The target is a MoeA C-terminal domain-containing protein from Pseudomonadota.

Target sequence: MSFEVSVGFEWPKAGSRREYLRSRIEAGRAVLYPNQSSGVMLGASWADGLVEIFEGSTLQMGDTARFIPFSELF

Starting nanobody, numbered sequentially along the chain: QVQLQESGGGLVQAGGSLRLSCAASGSIGYFYLIGWYRQAPGKQRELVAVILDEDTDYADSVKGRFTISRDNAKNTVYLQMDSLRPEDTAVYYCNAVDLASRGTRYWGQGTQVTVSS

A model of the two together, with the target as the first chain:
């Protein structure tokens, strides 16, 4: 299961591919983890998951994006 | 639609090695979350290793002994199992989640790994 959530970050430069970035829900918003190359997926809390960012798109604070909780993946 | 087929299981002595393969019938992109699970008799299925794009992670019980990898040209994910112990005995299942398709999930049929003391 996944759901739409407000983002608590900016994505000012559109990328060339769809991204699945490690994030957590804080105060109703998806907040990116600062280190995305860390292989910390197992043992994550219920609030942890991946935020989907489409190729060719930008995001401003408060825009909506799809969030996939790790609890739904594992 | 993707179909998964595990292979490489068998009987091995403690301390030995096996390599499991998970062959996919369709193209599996970088946005597929691929995992190996295992289930021993009388126990719950447990996650062993995962790979998403180039990022990997492992259950504590197998860290340093098991390695997950993928060969995109062959549409195949591997689990290299070294320093095997009797407690690694289980049916091993490959699982794939297509993150782009609202998390469509695929399971293989499983392959038996038996580690004798």
């Amino acid at each position: 299961m996944s759901f739409e959530v407000s983002v608590g970050f900016e994505w000012p430069k559109a990328g060339s591919r769809r991204e699945y970035l490690r994030s957590r829900i804080e105060a109703g918003r998806a907040v990116l983890y600062p280190n995305q190359s860390s292989g910390v997926m197992l043992g994550a809390s219920w609030a942890d998951g991946l935020v989907e960012i489409f190729e060719g798109s930008t995001l401003q604070m408060g825009d909506t994006a799809r969030f996939i909780p790790f609890s739904e993946l594992f | 639609q993707v179909q998964l087929q595990e292979s490489g299981g068998g009987l091995v002595q403690a301390g030995g090695s096996l390599r499991l393969s998970c062959a996919a019938s369709g193209s599996i992109g970088y946005f597929y979350l691929i995992g190996w699970y295992r289930q021993a008799p009388g126990k719950q299925r447990e996650l062993v290793a995962v790979i998403l794009d180039e990022d990997t992670d492992y259950a504590d019980s197998v860290k340093g002994r098991f390695t997950i990898s993928r060969d995109n040209a062959k549409n195949t994910v591997y689990l290299q199992m070294d320093s095997l112990r009797p407690e690694d005995t289980a049916v091993y299942y490959c699982n794939a989640v297509d993150l782009a398709s609202r998390g469509t999930r695929y399971w293989g049929q499983g392959t038996q790994v038996t580690v004798s003391s």

Every structure and binding outcome here is computed, and none has been measured.

## Mutant 1: Leu99Trp

Once Leu99Trp is made, the binder is predicted to grip the target far more loosely than the parent does. In the parent, CDR3 Leu99 rests against target Tyr20, Ile68 and Leu73, and its backbone hydrogen-bonds to target Arg66. The mutant cannot be placed reliably on the target. Tryptophan is also hydrophobic, so its large, rigid ring is the likely problem. The starting design remains the parent.

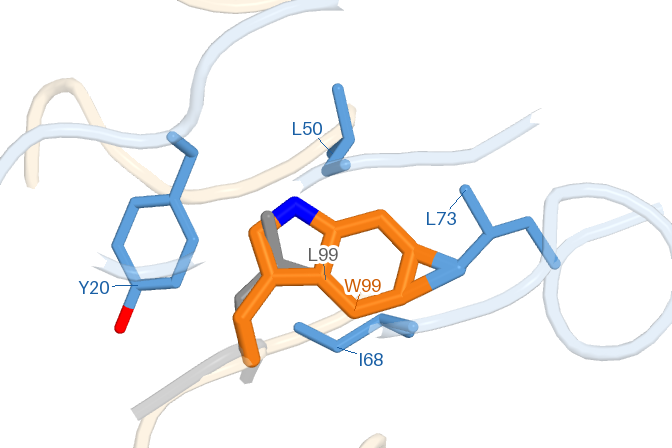
Leu99Trp, with the old side chain in gray, the new one in orange, and target Tyr20, Leu50, Ile68 and Leu73 in blue. These views use one predicted model apiece and draw its polar contacts as dashes; only those that persist from model to model count as bonds in the text.

## Mutant 2: Asp53Ile

The predicted effect of Asp53Ile is unfavorable for binding. CDR2 Asp53 forms a salt bridge with target Arg17, which isoleucine only grazes. Binder Tyr30 loses its packing and backbone hydrogen bond with target Arg18, and bonds to Arg17 instead. Binder Phe31 moves against Arg18, and binder Asp57 gains a bond to the target Val40 backbone. A branched, nonpolar side chain may unsettle this polar edge. The mutation is dropped.

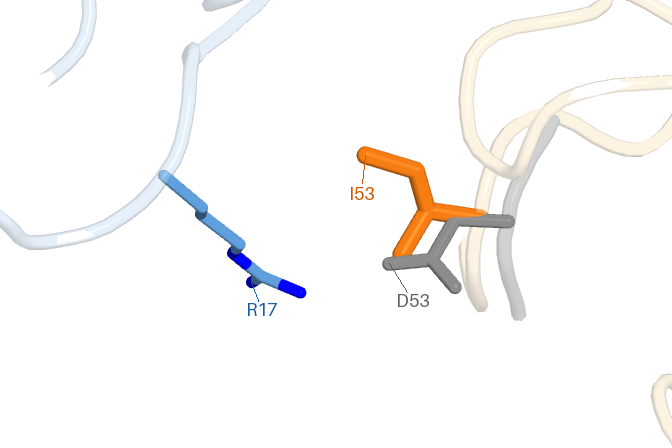
Asp53Ile beside target Arg17.

## Mutant 3: Asp53Asn

Asp53Asn is worth noting because it leaves predicted binding about where it is. Asparagine also gives up the salt bridge and only brushes target Arg17, but the surrounding contacts hold. Aspartate's size and polarity therefore seem to matter more than its charge. The parent keeps Asp53.

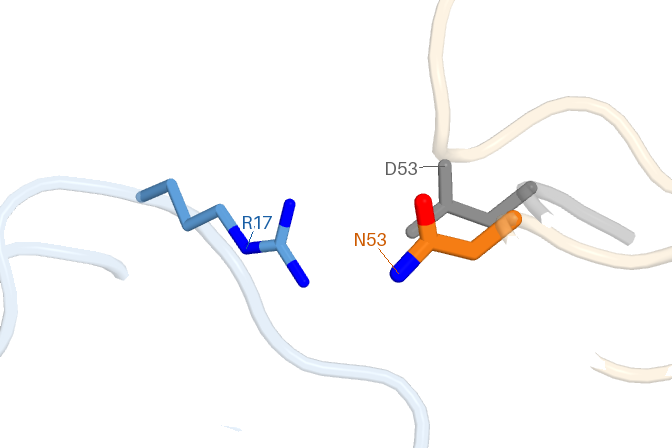
Asp53Asn beside target Arg17.

## Mutant 4: Arg105His

Arg105His is annotated as affinity-enhancing in the predictions. CDR3 Arg105 hydrogen-bonds to the backbone of target Glu72 and Leu73. Histidine keeps the Glu72 bond and lies against Leu73. Elsewhere, the backbone of binder Thr56 gains hydrogen bonds to target Ser38 and Gly39, and that of binder Ser101 gains one to target Arg66. A compact ring that offers both packing and hydrogen bonding may help the whole nanobody settle. This mutant becomes the parent.

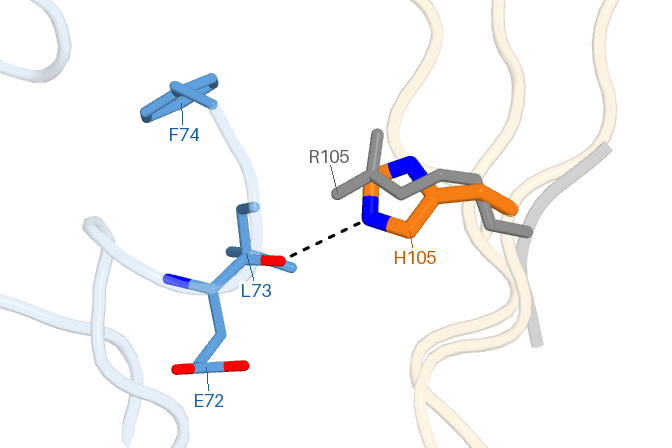
Arg105His near target Glu72, Leu73 and Phe74.

## Mutant 5: Asp53His

I read Asp53His as a predicted loss for binding. The salt bridge to target Arg17 disappears, and histidine finds no lasting partner. As with isoleucine, binder Tyr30 leaves target Arg18 and bonds to Arg17, while binder Phe31 meets Arg18. Binder Val97 also slips off target Leu73. Since asparagine is tolerated, the ring's bulk and the CDR1 shift are likelier causes than the missing charge. Asp53 stays.

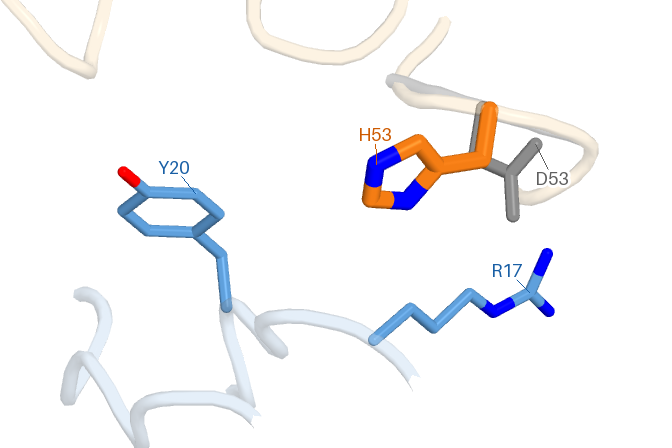
Asp53His near target Arg17 and Tyr20.

## Mutant 6: Leu33Ile + Arg102Pro

With Leu33Ile + Arg102Pro, the binder is expected to hold the target about as tightly as the parent does. CDR1 Ile33 covers target Leu73 and Phe74 as leucine does. In CDR3, Arg102 only skims target Arg66, whereas proline sits against target Ile68. Binder Leu99 also reaches target Leu50. Against this, the binder loses Val97's packing with target Leu73, Ser101's bond to target Arg66 and His105's bond to target Glu72. Gains and losses may cancel, though the two mutations cannot be judged separately. Neither is kept.

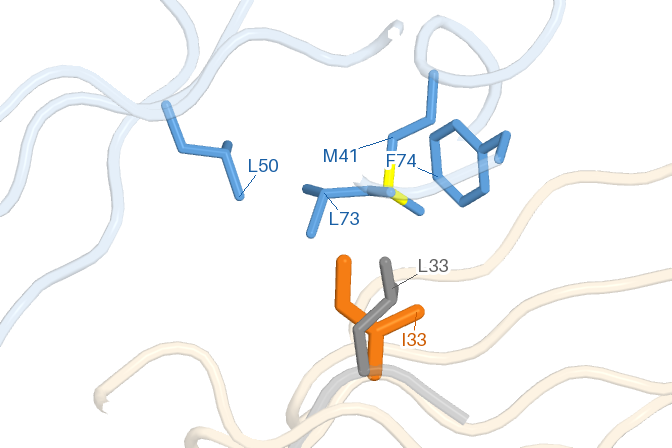
Leu33Ile among target Met41, Leu50, Leu73 and Phe74.

## Mutant 7: Ala59Phe

The computed effect of Ala59Phe is neutral for binding. CDR2 Ala59 has a glancing contact with target Leu42, and phenylalanine has an equally faint one with target Met41. Binder Val97 loses its packing with target Leu73. The ring apparently lies too far out to bury much surface. The parent is unchanged.

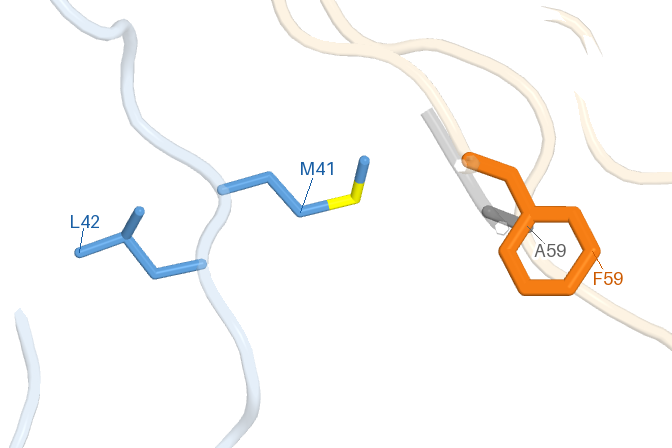
Ala59Phe near target Met41 and Leu42.

## Mutant 8: Gly103Leu

Gly103Leu is worth noting because it improves predicted binding. CDR3 Gly103 has no side chain and hardly reaches target Arg66. Leucine settles against target Ile68, which binder Leu99 also contacts. Covering more of this hydrophobic surface plausibly outweighs the loss of packing between binder Val97 and target Leu73. This mutant becomes the parent, carrying Leu103 and His105.

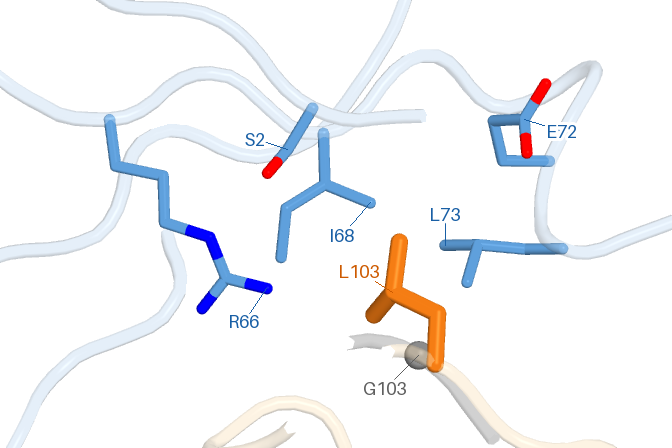
Gly103Leu near target Ser2, Arg66, Ile68, Glu72 and Leu73.

## Mutant 9: Thr56Asn

Thr56Asn is annotated as affinity-preserving in the predictions. Both residues at this CDR2 position hydrogen-bond through their backbone to target Ser38 and the Gly39 backbone. That probably explains why exchanging one small polar side chain for another matters so little. Thr56 stays.

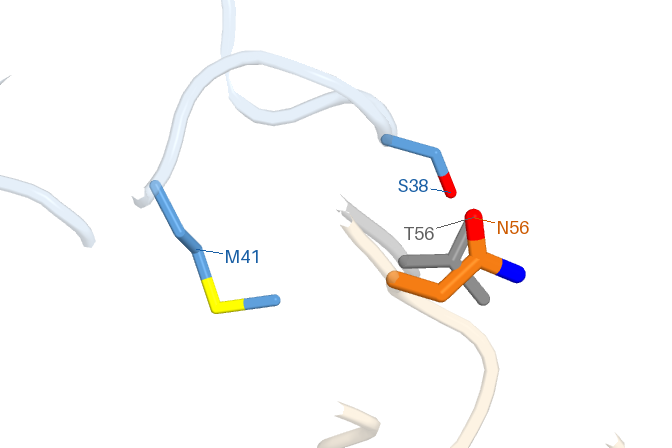
Thr56Asn near target Ser38 and Met41.

## Mutant 10: Asn95Met

As I see it, Asn95Met is a non-event for predicted binding. Asn95, at the base of CDR3, has no persistent target contact, and methionine only just reaches target Leu73. Binder His105 gains a hydrogen bond to the Leu73 backbone, but binder Tyr37 loses its own, and binder Leu33 loses its packing there. The contacts seem to be reshuffled without net benefit. The mutation is not kept.

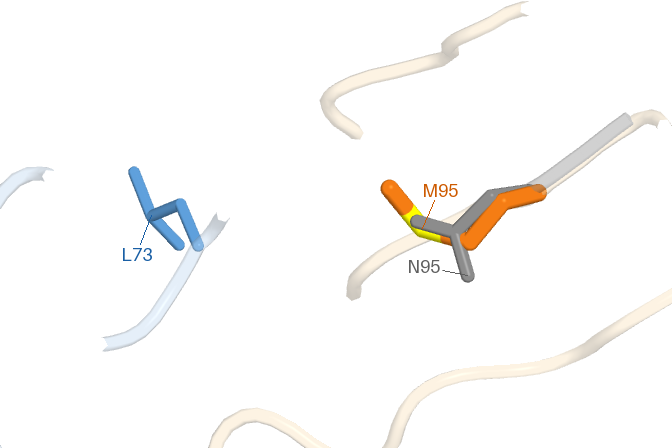
Asn95Met beside target Leu73.

## Mutant 11: Leu33Thr + Val50Pro

Once Leu33Thr + Val50Pro is made, the modelled grip is looser than the parent's. CDR1 Leu33 lies against target Leu73 and Phe74, which the smaller, polar threonine scarcely reaches. CDR2 Pro50 retains valine's contacts with target Met41, Leu42 and Phe74. Binder Leu52 newly meets target Leu50, and binder Asp55 meets target Ser37 and bonds to the Gly39 backbone. Binder Tyr30, however, loses its packing with target Arg17 and its bond to Arg18. Thinner hydrophobic cover or backbone strain from proline could be responsible, and the pair does not tell them apart. Both are dropped.

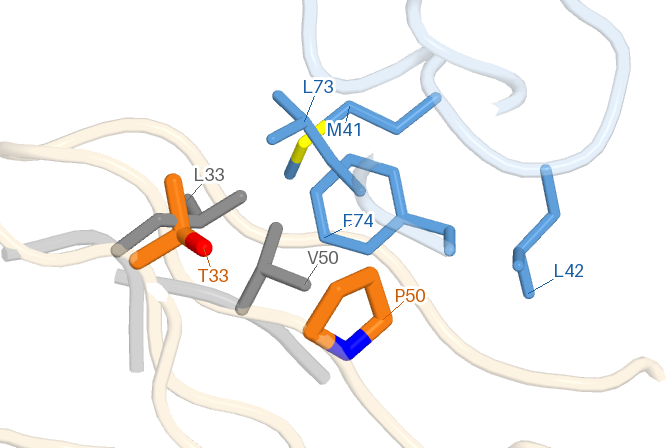
Leu33Thr + Val50Pro near target Met41, Leu42, Leu73 and Phe74.

## Mutant 12: Ala100Asp

The predicted effect of Ala100Asp is unfavorable for binding. The backbone of CDR3 Ala100 hydrogen-bonds to target Tyr20. Aspartate loses that bond and forms a salt bridge with target Arg18, but also comes close to the negatively charged target Glu52. Repulsion and the lost bond probably cost more than the new ion pair returns. Ala100 stays.

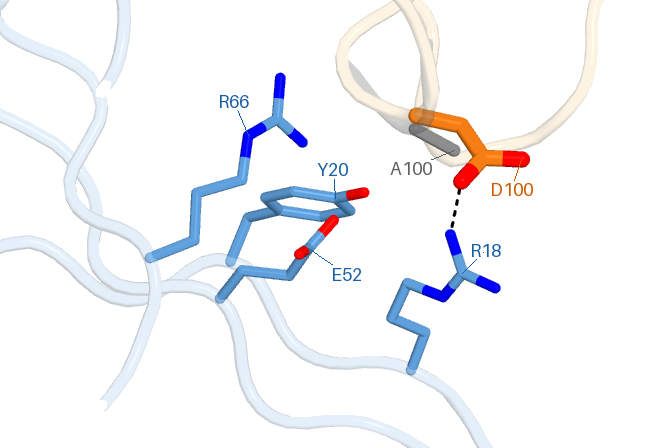
Ala100Asp among target Arg18, Tyr20, Glu52 and Arg66.

## Mutant 13: Asp57Ser

Asp57Ser is worth noting because it hardly moves predicted binding. CDR2 Asp57 nestles against target Gly39, Met41 and Leu42 and hydrogen-bonds to the backbone of the last two. Serine keeps the packing and bonds to the Gly39 backbone instead. This target loop seems to accept either small polar partner, charged or not. The parent keeps Asp57.

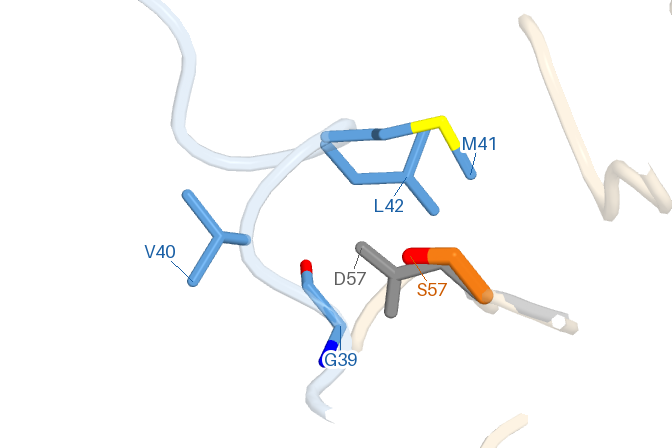
Asp57Ser against target Gly39, Val40, Met41 and Leu42.

## Mutant 14: Tyr58Phe

Tyr58Phe is annotated as preserving computed affinity. Either ring at this CDR2 position makes only marginal contact with target Leu42, so the tyrosine hydroxyl appears to add nothing to the interface. The parent is unchanged.

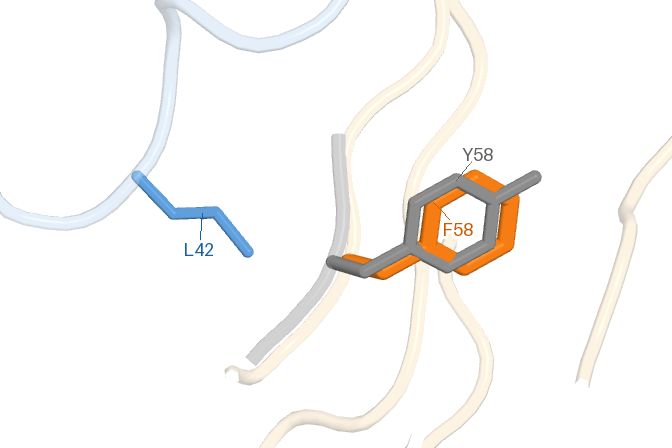
Tyr58Phe near target Leu42.

## Mutant 15: Val97Trp

I read Val97Trp as a large predicted loss for binding. In this parent, CDR3 Val97 only brushes target Leu73. Tryptophan presses against it, and binder Leu52 gains contact with target Leu50. But binder His105 loses both its packing with Leu73 and its bond to the target Glu72 backbone. The bulky ring probably crowds out a more useful neighbor. Val97 stays.

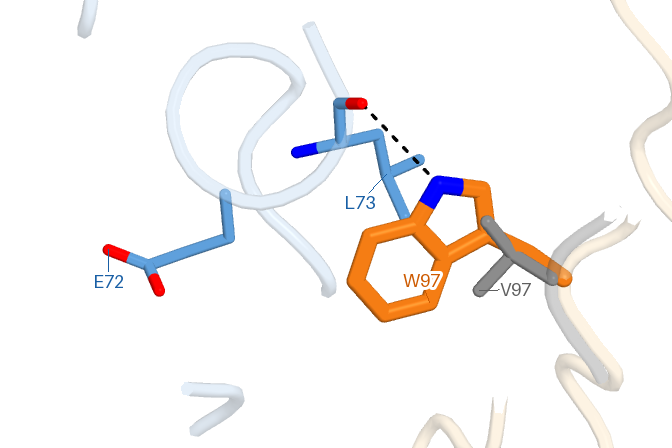
Val97Trp beside target Glu72 and Leu73.

## Mutant 16: Phe31Thr + Glu54Gly

With Phe31Thr + Glu54Gly, the binder is predicted to grip more tightly than the parent does. CDR1 Thr31 rests against target Tyr20, as phenylalanine does. CDR2 Glu54 has a faint contact with target Ser38, and glycine has no lasting one. These contacts do not explain the gain. Less crowding or a more relaxed CDR2 turn might, but neither mutation can be credited alone. This mutant becomes the parent.

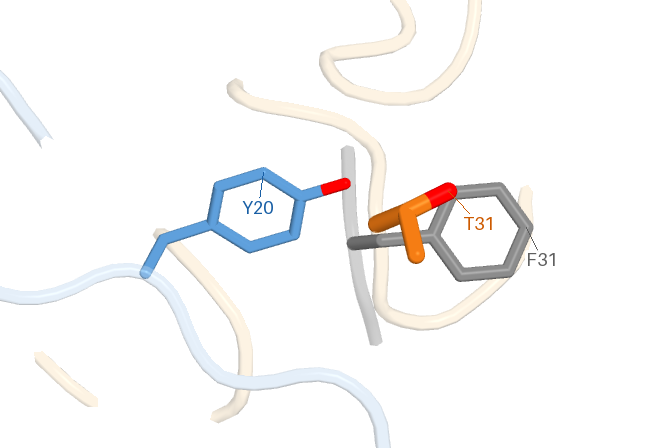
Phe31Thr beside target Tyr20.

## Mutant 17: Leu99Arg

The computed effect of Leu99Arg is strongly unfavorable for binding. Leucine fits among target Tyr20, Ile68 and Leu73, with its backbone bonded to target Arg66. With arginine, as with tryptophan, no trustworthy binding pose emerges. Both are larger than leucine, and arginine would also bring a charge into a nonpolar site, so the position seems to need a medium-sized hydrophobic residue. Leu99 stays.

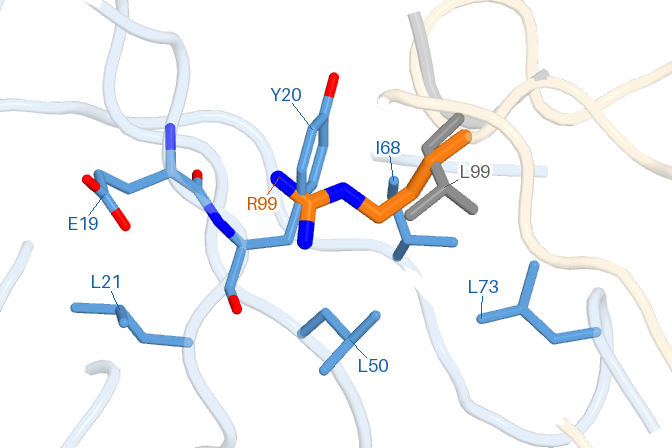
Leu99Arg laid onto the parent's pose, near target Glu19, Tyr20, Leu21, Leu50, Ile68 and Leu73.

## The resulting design

The best design carries Phe31Thr + Glu54Gly + Gly103Leu + Arg105His. It is predicted to bind far better than the starting nanobody, and its interface is modelled with confidence.

Final sequence: QVQLQESGGGLVQAGGSLRLSCAASGSIGYTYLIGWYRQAPGKQRELVAVILDGDTDYADSVKGRFTISRDNAKNTVYLQMDSLRPEDTAVYYCNAVDLASRLTHYWGQGTQVTVSS

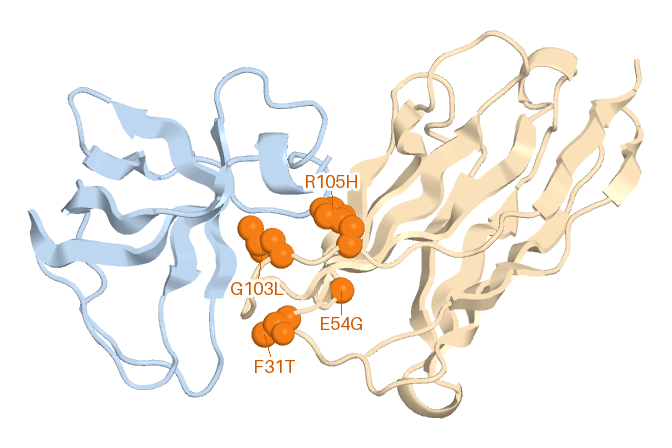
The final complex, with the target in pale blue, the binder in pale orange and the side chains that differ from the start as orange spheres.

## What this target wants

The predictions favor moderately sized hydrophobic side chains over the target's nonpolar surface. Binder Leu99 fits among target Tyr20, Ile68 and Leu73, and binder Leu103 adds cover on Ile68. Binder Leu33, Leu47 and Val50 together cover target Met41, Leu42, Leu73 and Phe74. At binder position 105, histidine is favored over arginine, lying against target Leu73 while bonding to the Glu72 backbone.

Around this core, they favor keeping hydrogen bonds that involve the backbone of one partner or both. These link binder Tyr30 to target Arg18, Tyr37 to Leu73, Thr56 to Ser38 and Gly39, Ala100 to Tyr20, and Leu99 and Ser101 to Arg66. Binder positions 53 and 57 suit small polar residues and need not be charged. Thr31 and Gly54 are favored as a pair, while the changes tried at binder positions 56, 58, 59 and 95 make little difference.

The predictions argue against tryptophan or arginine at binder position 99, tryptophan at 97, isoleucine or histidine at 53, and Thr33 combined with Pro50. They also disfavor aspartate at 100, near target Glu52. A new contact is a poor trade when it brings like charges together or displaces a well-placed neighbor.